Q: What surface of the target does this nanobody cover?

A: It covers a mostly helical face of a DUF3717 domain-containing protein from Burkholderiales, where nonpolar side chains lie among polar and charged ones. All structures and outcomes here are computed predictions, untested by experiment.

Q: The target sequence is: MADITLTELEAAINYWRSVSPAAGDEMKLCREASALSRPYALMIVEHASSVSLTALDDAARSAWEAYQRHRG

The starting nanobody is: QVQLQESGGGLVQPGGSLRLSCAASGFTDALAVMSWVRQAPGEGREWVSAILVGASDKYYADSVKGRFTIARDNVKNTLYLLMDSLKSDDTAVYYCARFTFNRATGELHYIWGQGTQVTVSS

Predicted starting complex, target first:
Amino acid sequence: MADITLTELEAAINYWRSVSPAAGDEMKLCREASALSRPYALMIVEHASSVSLTALDDAARSAWEAYQRHRG
Amino acid sequence: QVQLQESGGGLVQPGGSLRLSCAASGFTDALAVMSWVRQAPGEGREWVSAILVGASDKYYADSVKGRFTIARDNVKNTLYLLMDSLKSDDTAVYYCARFTFNRATGELHYIWGQGTQVTVSS
């Protein structure tokens, strides 16, 4: 069972922000950072310490898994 | 130092509307969650709406979906809560809050405003 901590989720968001920075007046935080922002914000306001991988929507899970493949 | 000041509360009849404002000063943190949180008499604090600064997605508690809208004006550094179709259950003090994560300690850092009263009564 893969639970993702707030710390890990922030790291994933910051990874995607670094490789695909937002640009222009279109608020295009890249798709991956935007998708991960939802579980991150909800964890903070609901005081959750982790979120299940199965609770992520498809876009967030794809962004997380791609980040995981990058981790050294 | 970040400071938050709310305004726009008041007395309104059921079905009415209000716009709350939260002026923020003294911060440039790119990864922060800003939220509206309310507290009814004798109750704990309940988050109402949230946005991640720098993202476009907006989040709402089920109790207010379809009635409340959060918005941010980046030029004025101001967070808004547009409240429509107000009900007596919405009576509460509404706080603007800013949460940041300190990854060195693993702790959330909380900044709260002073609150603005919203009263929905016929």

With each chain numbered sequentially, without an antibody scheme, where do they meet?

A: In the binder's CDR1, L31 and V33 together cover target E10, I13, Y40, A41 and I44. CDR2 residues L52 and Y59 lie along the target helix from S37 to L42, and framework W47 meets target V45. CDR3 reaches target L6, T7, E10, I44 and H47. This design is the initial running best.

Q: What does L108Y do in the binder's CDR3?

A: Predicted binding is unchanged, so leucine stays. Leucine touches target L6 and I44, while tyrosine keeps L6 and hydrogen-bonds to T7. Binder F101 loses target L6 and T7 as binder F99 and Y110 gain contacts, so the changes may cancel.

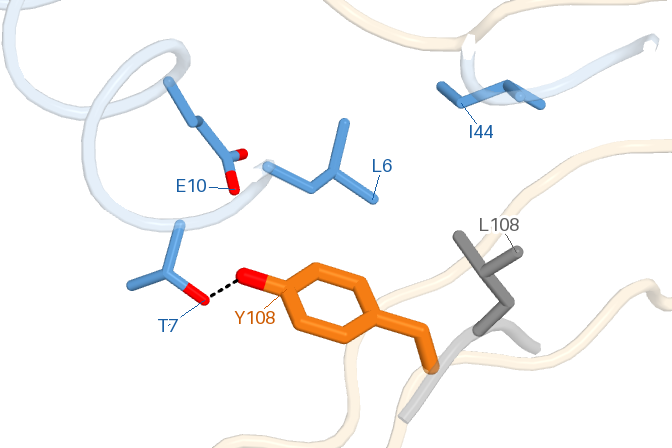
L108Y near target L6, T7, E10 and I44, with the old side chain gray, the new one orange and target residues blue. Throughout, dashed lines are the polar contacts of just the one model drawn; the discussion ignores those that don't recur across predictions.

Q: And A55M, in CDR2?

A: It ranks about the same and is not kept. Alanine only grazes target L29 and S37, whereas methionine rests against L29. Binder D57 and Y59 gain hydrogen bonds to target serines, but Y59 loses target L42 and its bond to the R38 backbone.

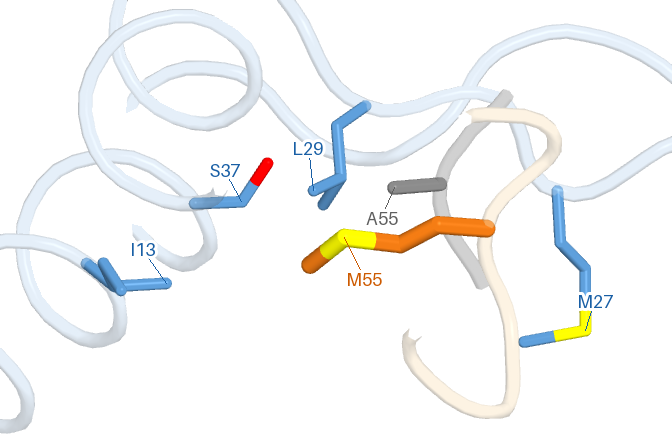
A55M with target I13, M27, L29 and S37.

Q: What about G54A next door?

A: Predicted binding holds level, and glycine remains. It lies just within reach of target L29, and alanine finds no lasting contact, so the added methyl seems to offer nothing.

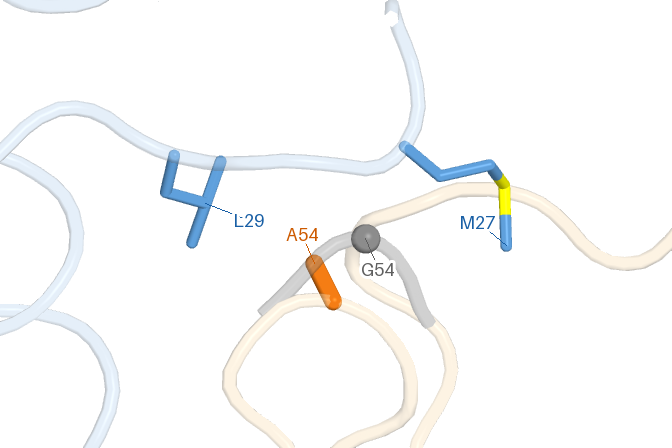
G54A beside target M27 and L29.

Q: How does L31K fare in CDR1?

A: This edit is predicted to diminish binding and is dropped. Leucine nestles against target E10, I13 and Y40, but with lysine the binder cannot be placed reliably. A charge probably suits this partly nonpolar spot poorly, despite the nearby glutamate.

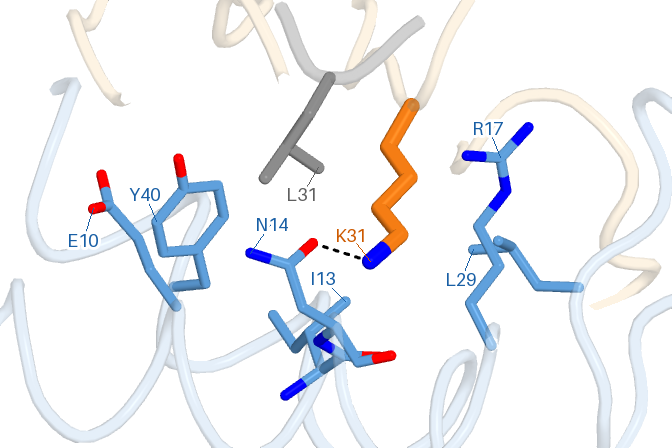
L31K among target E10, I13, N14, R17, L29 and Y40.

Q: What happens with L108E in CDR3?

A: The design ranks alongside the running best, which stands. Glutamate gives up leucine's contact with target I44 and only brushes L6, suggesting that this position contributes little.

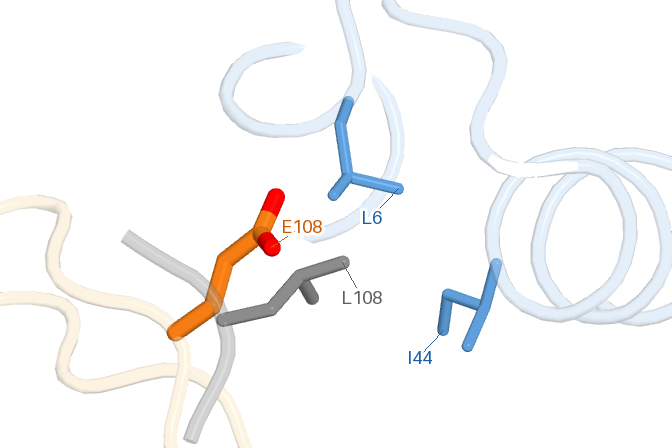
L108E near target L6 and I44.

Q: And L52P in CDR2?

A: Predicted binding is unchanged, so the edit is left out. Proline trades leucine's contacts with target S37 and Y40 for A41. Binder V33 loses target Y40 and I44, perhaps offset by binder A30 and L31 settling against the target loop around L29.

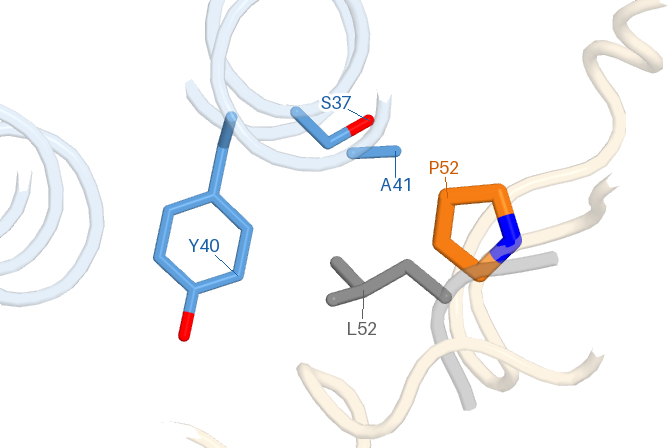
L52P with target S37, Y40 and A41.

Q: What does A30P do in CDR1?

A: Predicted binding is improved, making this the running best. Alanine hardly reaches target R17, whereas proline lies against M27 and L29. Binder L31 also gains target L29, and binder L52 gains A41, though a few contacts elsewhere lapse. The rigid, nonpolar ring may hold CDR1 against the hydrophobic side chains of the target loop.

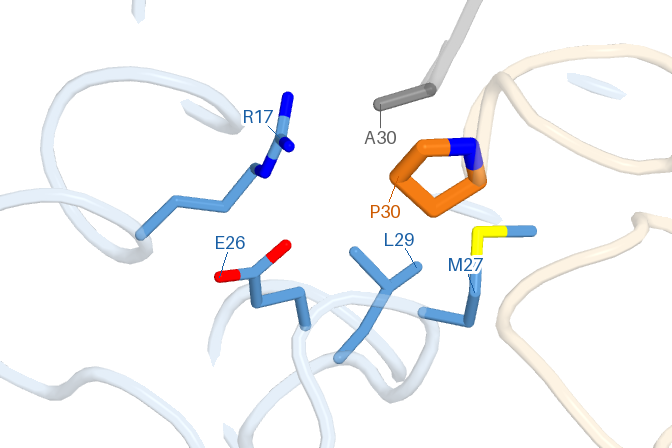
A30P near target R17, E26, M27 and L29.

Q: With P30 in place, how does F101Y do in CDR3?

A: It ranks no differently, and phenylalanine stays. Both rings contact target L6 and T7. Tyrosine adds a hydrogen bond to T7 but loses E10, apparently an even trade.

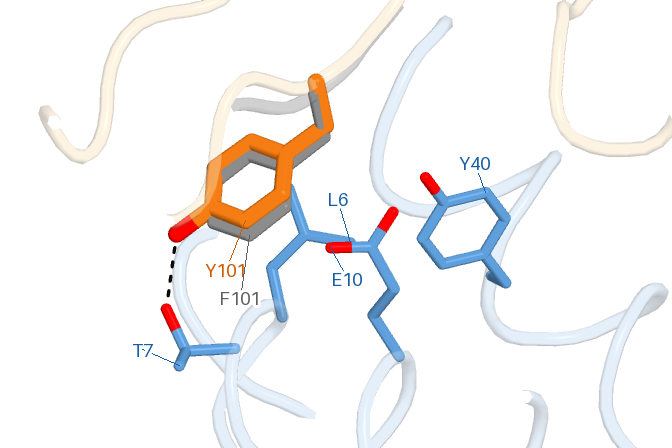
F101Y with target L6, T7, E10 and Y40.

Q: What about A50N in CDR2?

A: Predicted binding is reduced, so alanine remains. It only skims target V45, and the asparagine design has no dependable placement. A larger, polar group may fit badly there, but the contacts do not settle the cause.

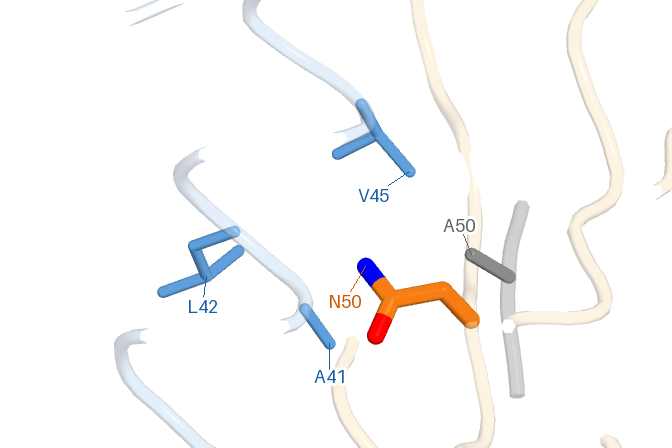
A50N near target A41, L42 and V45.

Q: And L52H, in the same loop?

A: That design ranks far worse and is set aside. Leucine sits against target S37, Y40 and A41, while histidine leaves the binding arrangement uncertain. Since proline is tolerated here, albeit before A30P, the trouble may be histidine's polarity or shape.

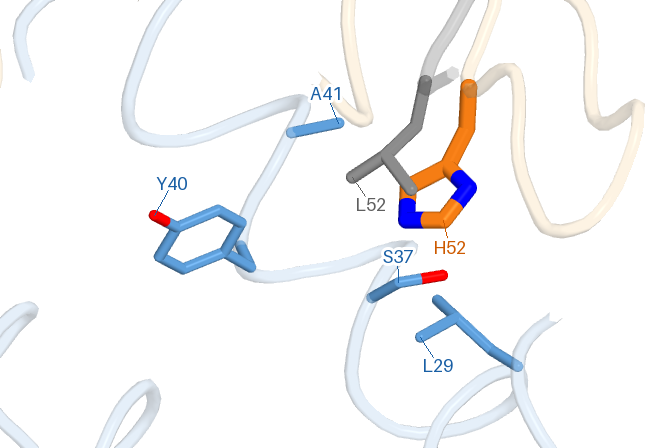
L52H laid onto the earlier design's pose, with target L29, S37, Y40 and A41.

Q: What comes of R103S in CDR3?

A: It is predicted to boost binding and joins A30P in the running best. Arginine leans on target E10, whereas serine touches T7, and binder Y110 loses a hydrogen bond to target H47. A small side chain may fit more easily beside this helix, though the contacts alone do not explain the gain.

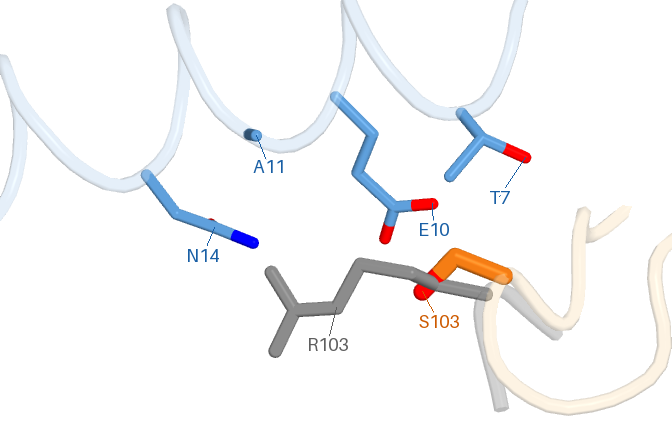
R103S beside target T7, E10, A11 and N14.

Q: How does the nearby F101P compare?

A: Predicted binding is sharply reduced, and the edit is dropped. Proline contacts target E10 and Y40 in place of L6 and T7. Binder L31 loses target E10, and binder L52 loses Y40 and A41. Removing the aromatic ring and constraining the backbone probably unsettles the wider interface.

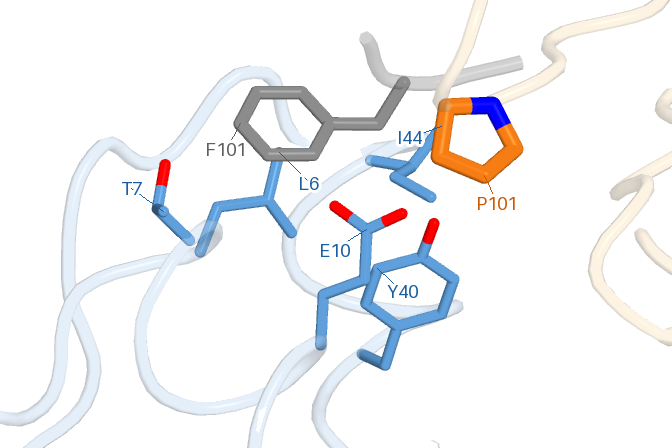
F101P with target L6, T7, E10, Y40 and I44.

Q: And T28R in CDR1?

A: The ranking is essentially the same, so threonine stays. Either side chain makes only glancing contact with target M27, as might be expected at the rim of the interface.

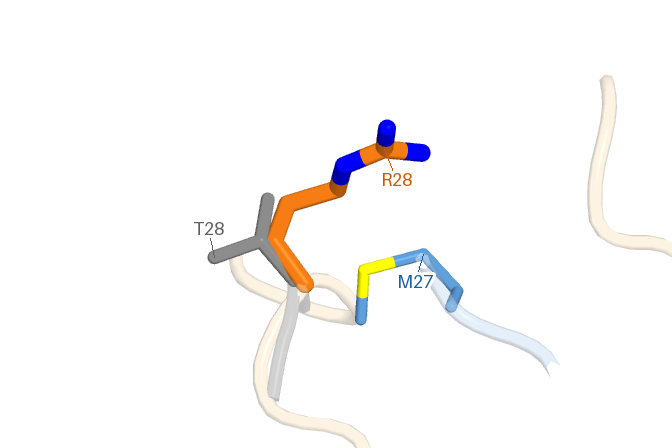
T28R near target M27.

Q: What does L31R do in that loop?

A: It ranks far worse, so leucine remains. In the running best, leucine contacts target E10, I13 and L29, but arginine yields no trustworthy arrangement. As with lysine, a long, positively charged side chain seems ill suited to these nonpolar neighbors.

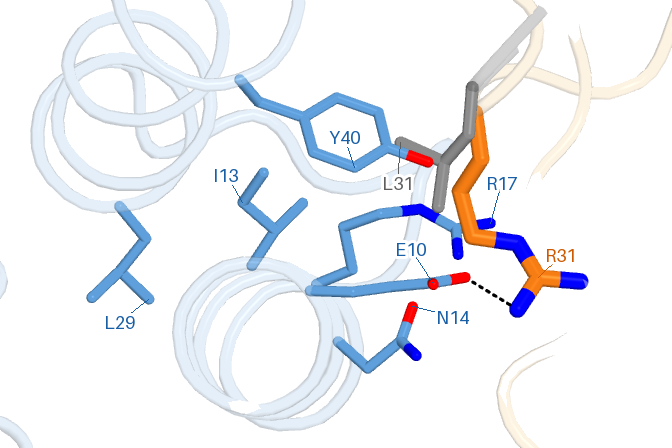
L31R among target E10, I13, N14, R17, L29 and Y40.

Q: What about F99I in CDR3?

A: Predicted binding is greatly improved, and this becomes the running best. Phenylalanine touches target I44 and V45, and isoleucine only I44. Binder D57 gains target R38, while binder W47 loses L42. The smaller, branched side chain may let the surfaces seat better, although these modest shifts do not account for so large a gain.

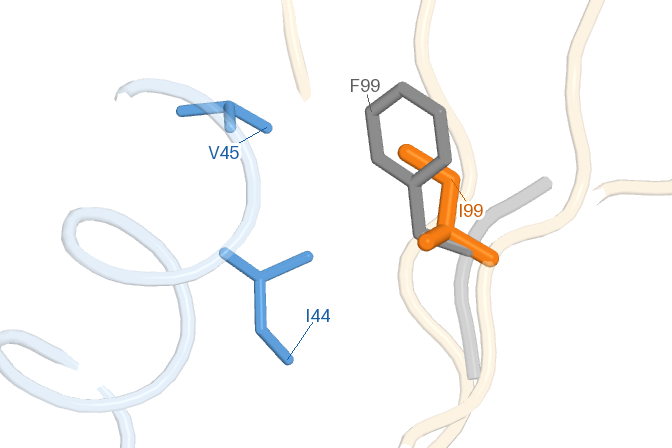
F99I beside target I44 and V45.

Q: How does F101Y fare alongside I99 and S103?

A: Predicted binding is again unchanged, and phenylalanine is retained. Tyrosine keeps target L6 and T7 and adds a hydrogen bond to T7, which may only repay the cost of taking its hydroxyl out of water.

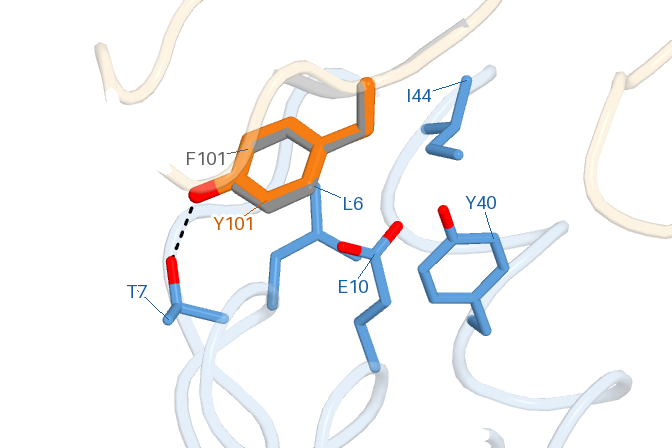
F101Y with target L6, T7, E10, Y40 and I44.

Q: And Y59K in CDR2?

A: The edit is predicted to diminish binding and is not kept. Tyrosine spans target R38, A41 and L42, while lysine retains only R38. Lost nonpolar contact and neighboring positive charges are both plausible causes.

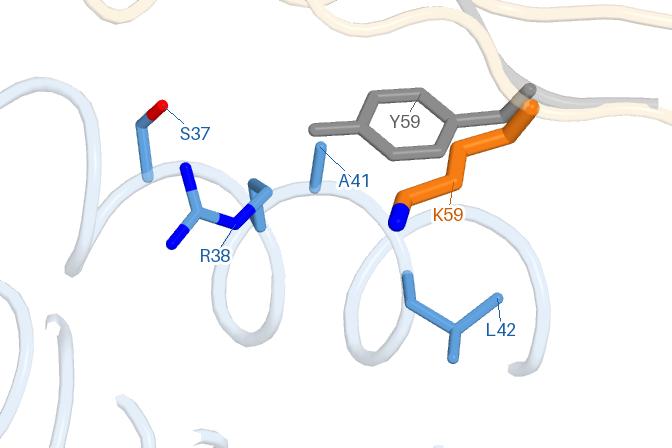
Y59K near target S37, R38, A41 and L42.

Q: Which design ranks best overall?

A: The one carrying A30P, F99I and R103S, which ranks far better than the start and has a confidently predicted interface. Its sequence is: QVQLQESGGGLVQPGGSLRLSCAASGFTDPLAVMSWVRQAPGEGREWVSAILVGASDKYYADSVKGRFTIARDNVKNTLYLLMDSLKSDDTAVYYCARITFNSATGELHYIWGQGTQVTVSS

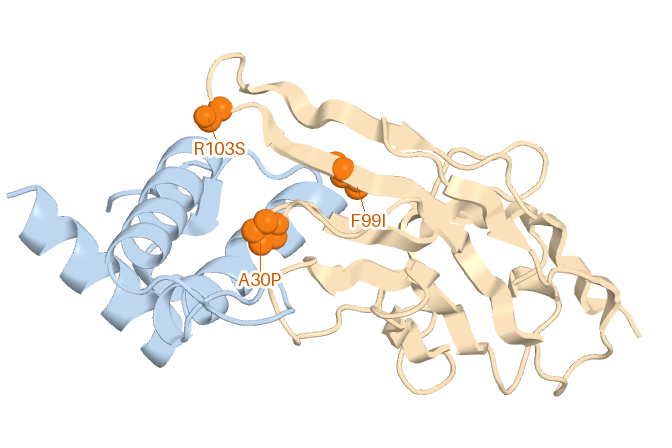
The whole final complex, with the target pale blue, the binder pale orange and the side chains changed by A30P, F99I and R103S as orange spheres.

Q: So what does this target want from a binder?

A: The predictions favor compact, nonpolar side chains across the middle of the site: binder L31 against target I13 and L29, V33 against A41 and I44, L52 against Y40, and I99 against I44. They also favor proline at binder position 30, beside target M27.

Aromatic rings suit the flanks, with binder Y59 over target R38, A41 and L42, and either phenylalanine or tyrosine at binder position 101 over target L6 and T7. At binder position 103, serine is preferred to arginine and hydrogen-bonds to target E10 in the final model. That model also has a backbone hydrogen bond from binder G54 to target L29, a salt bridge from binder D57 to target R38, and binder W47 against target V45 and E46, though no edit tests D57, W47 or V33.

The edits at binder positions 28, 54, 55 and 108 make little predicted difference, and an extra hydrogen bond to target T7 brings no clear benefit. The predictions argue against positive charge at binder positions 31 and 59, asparagine at 50, histidine at 52 and proline at 101.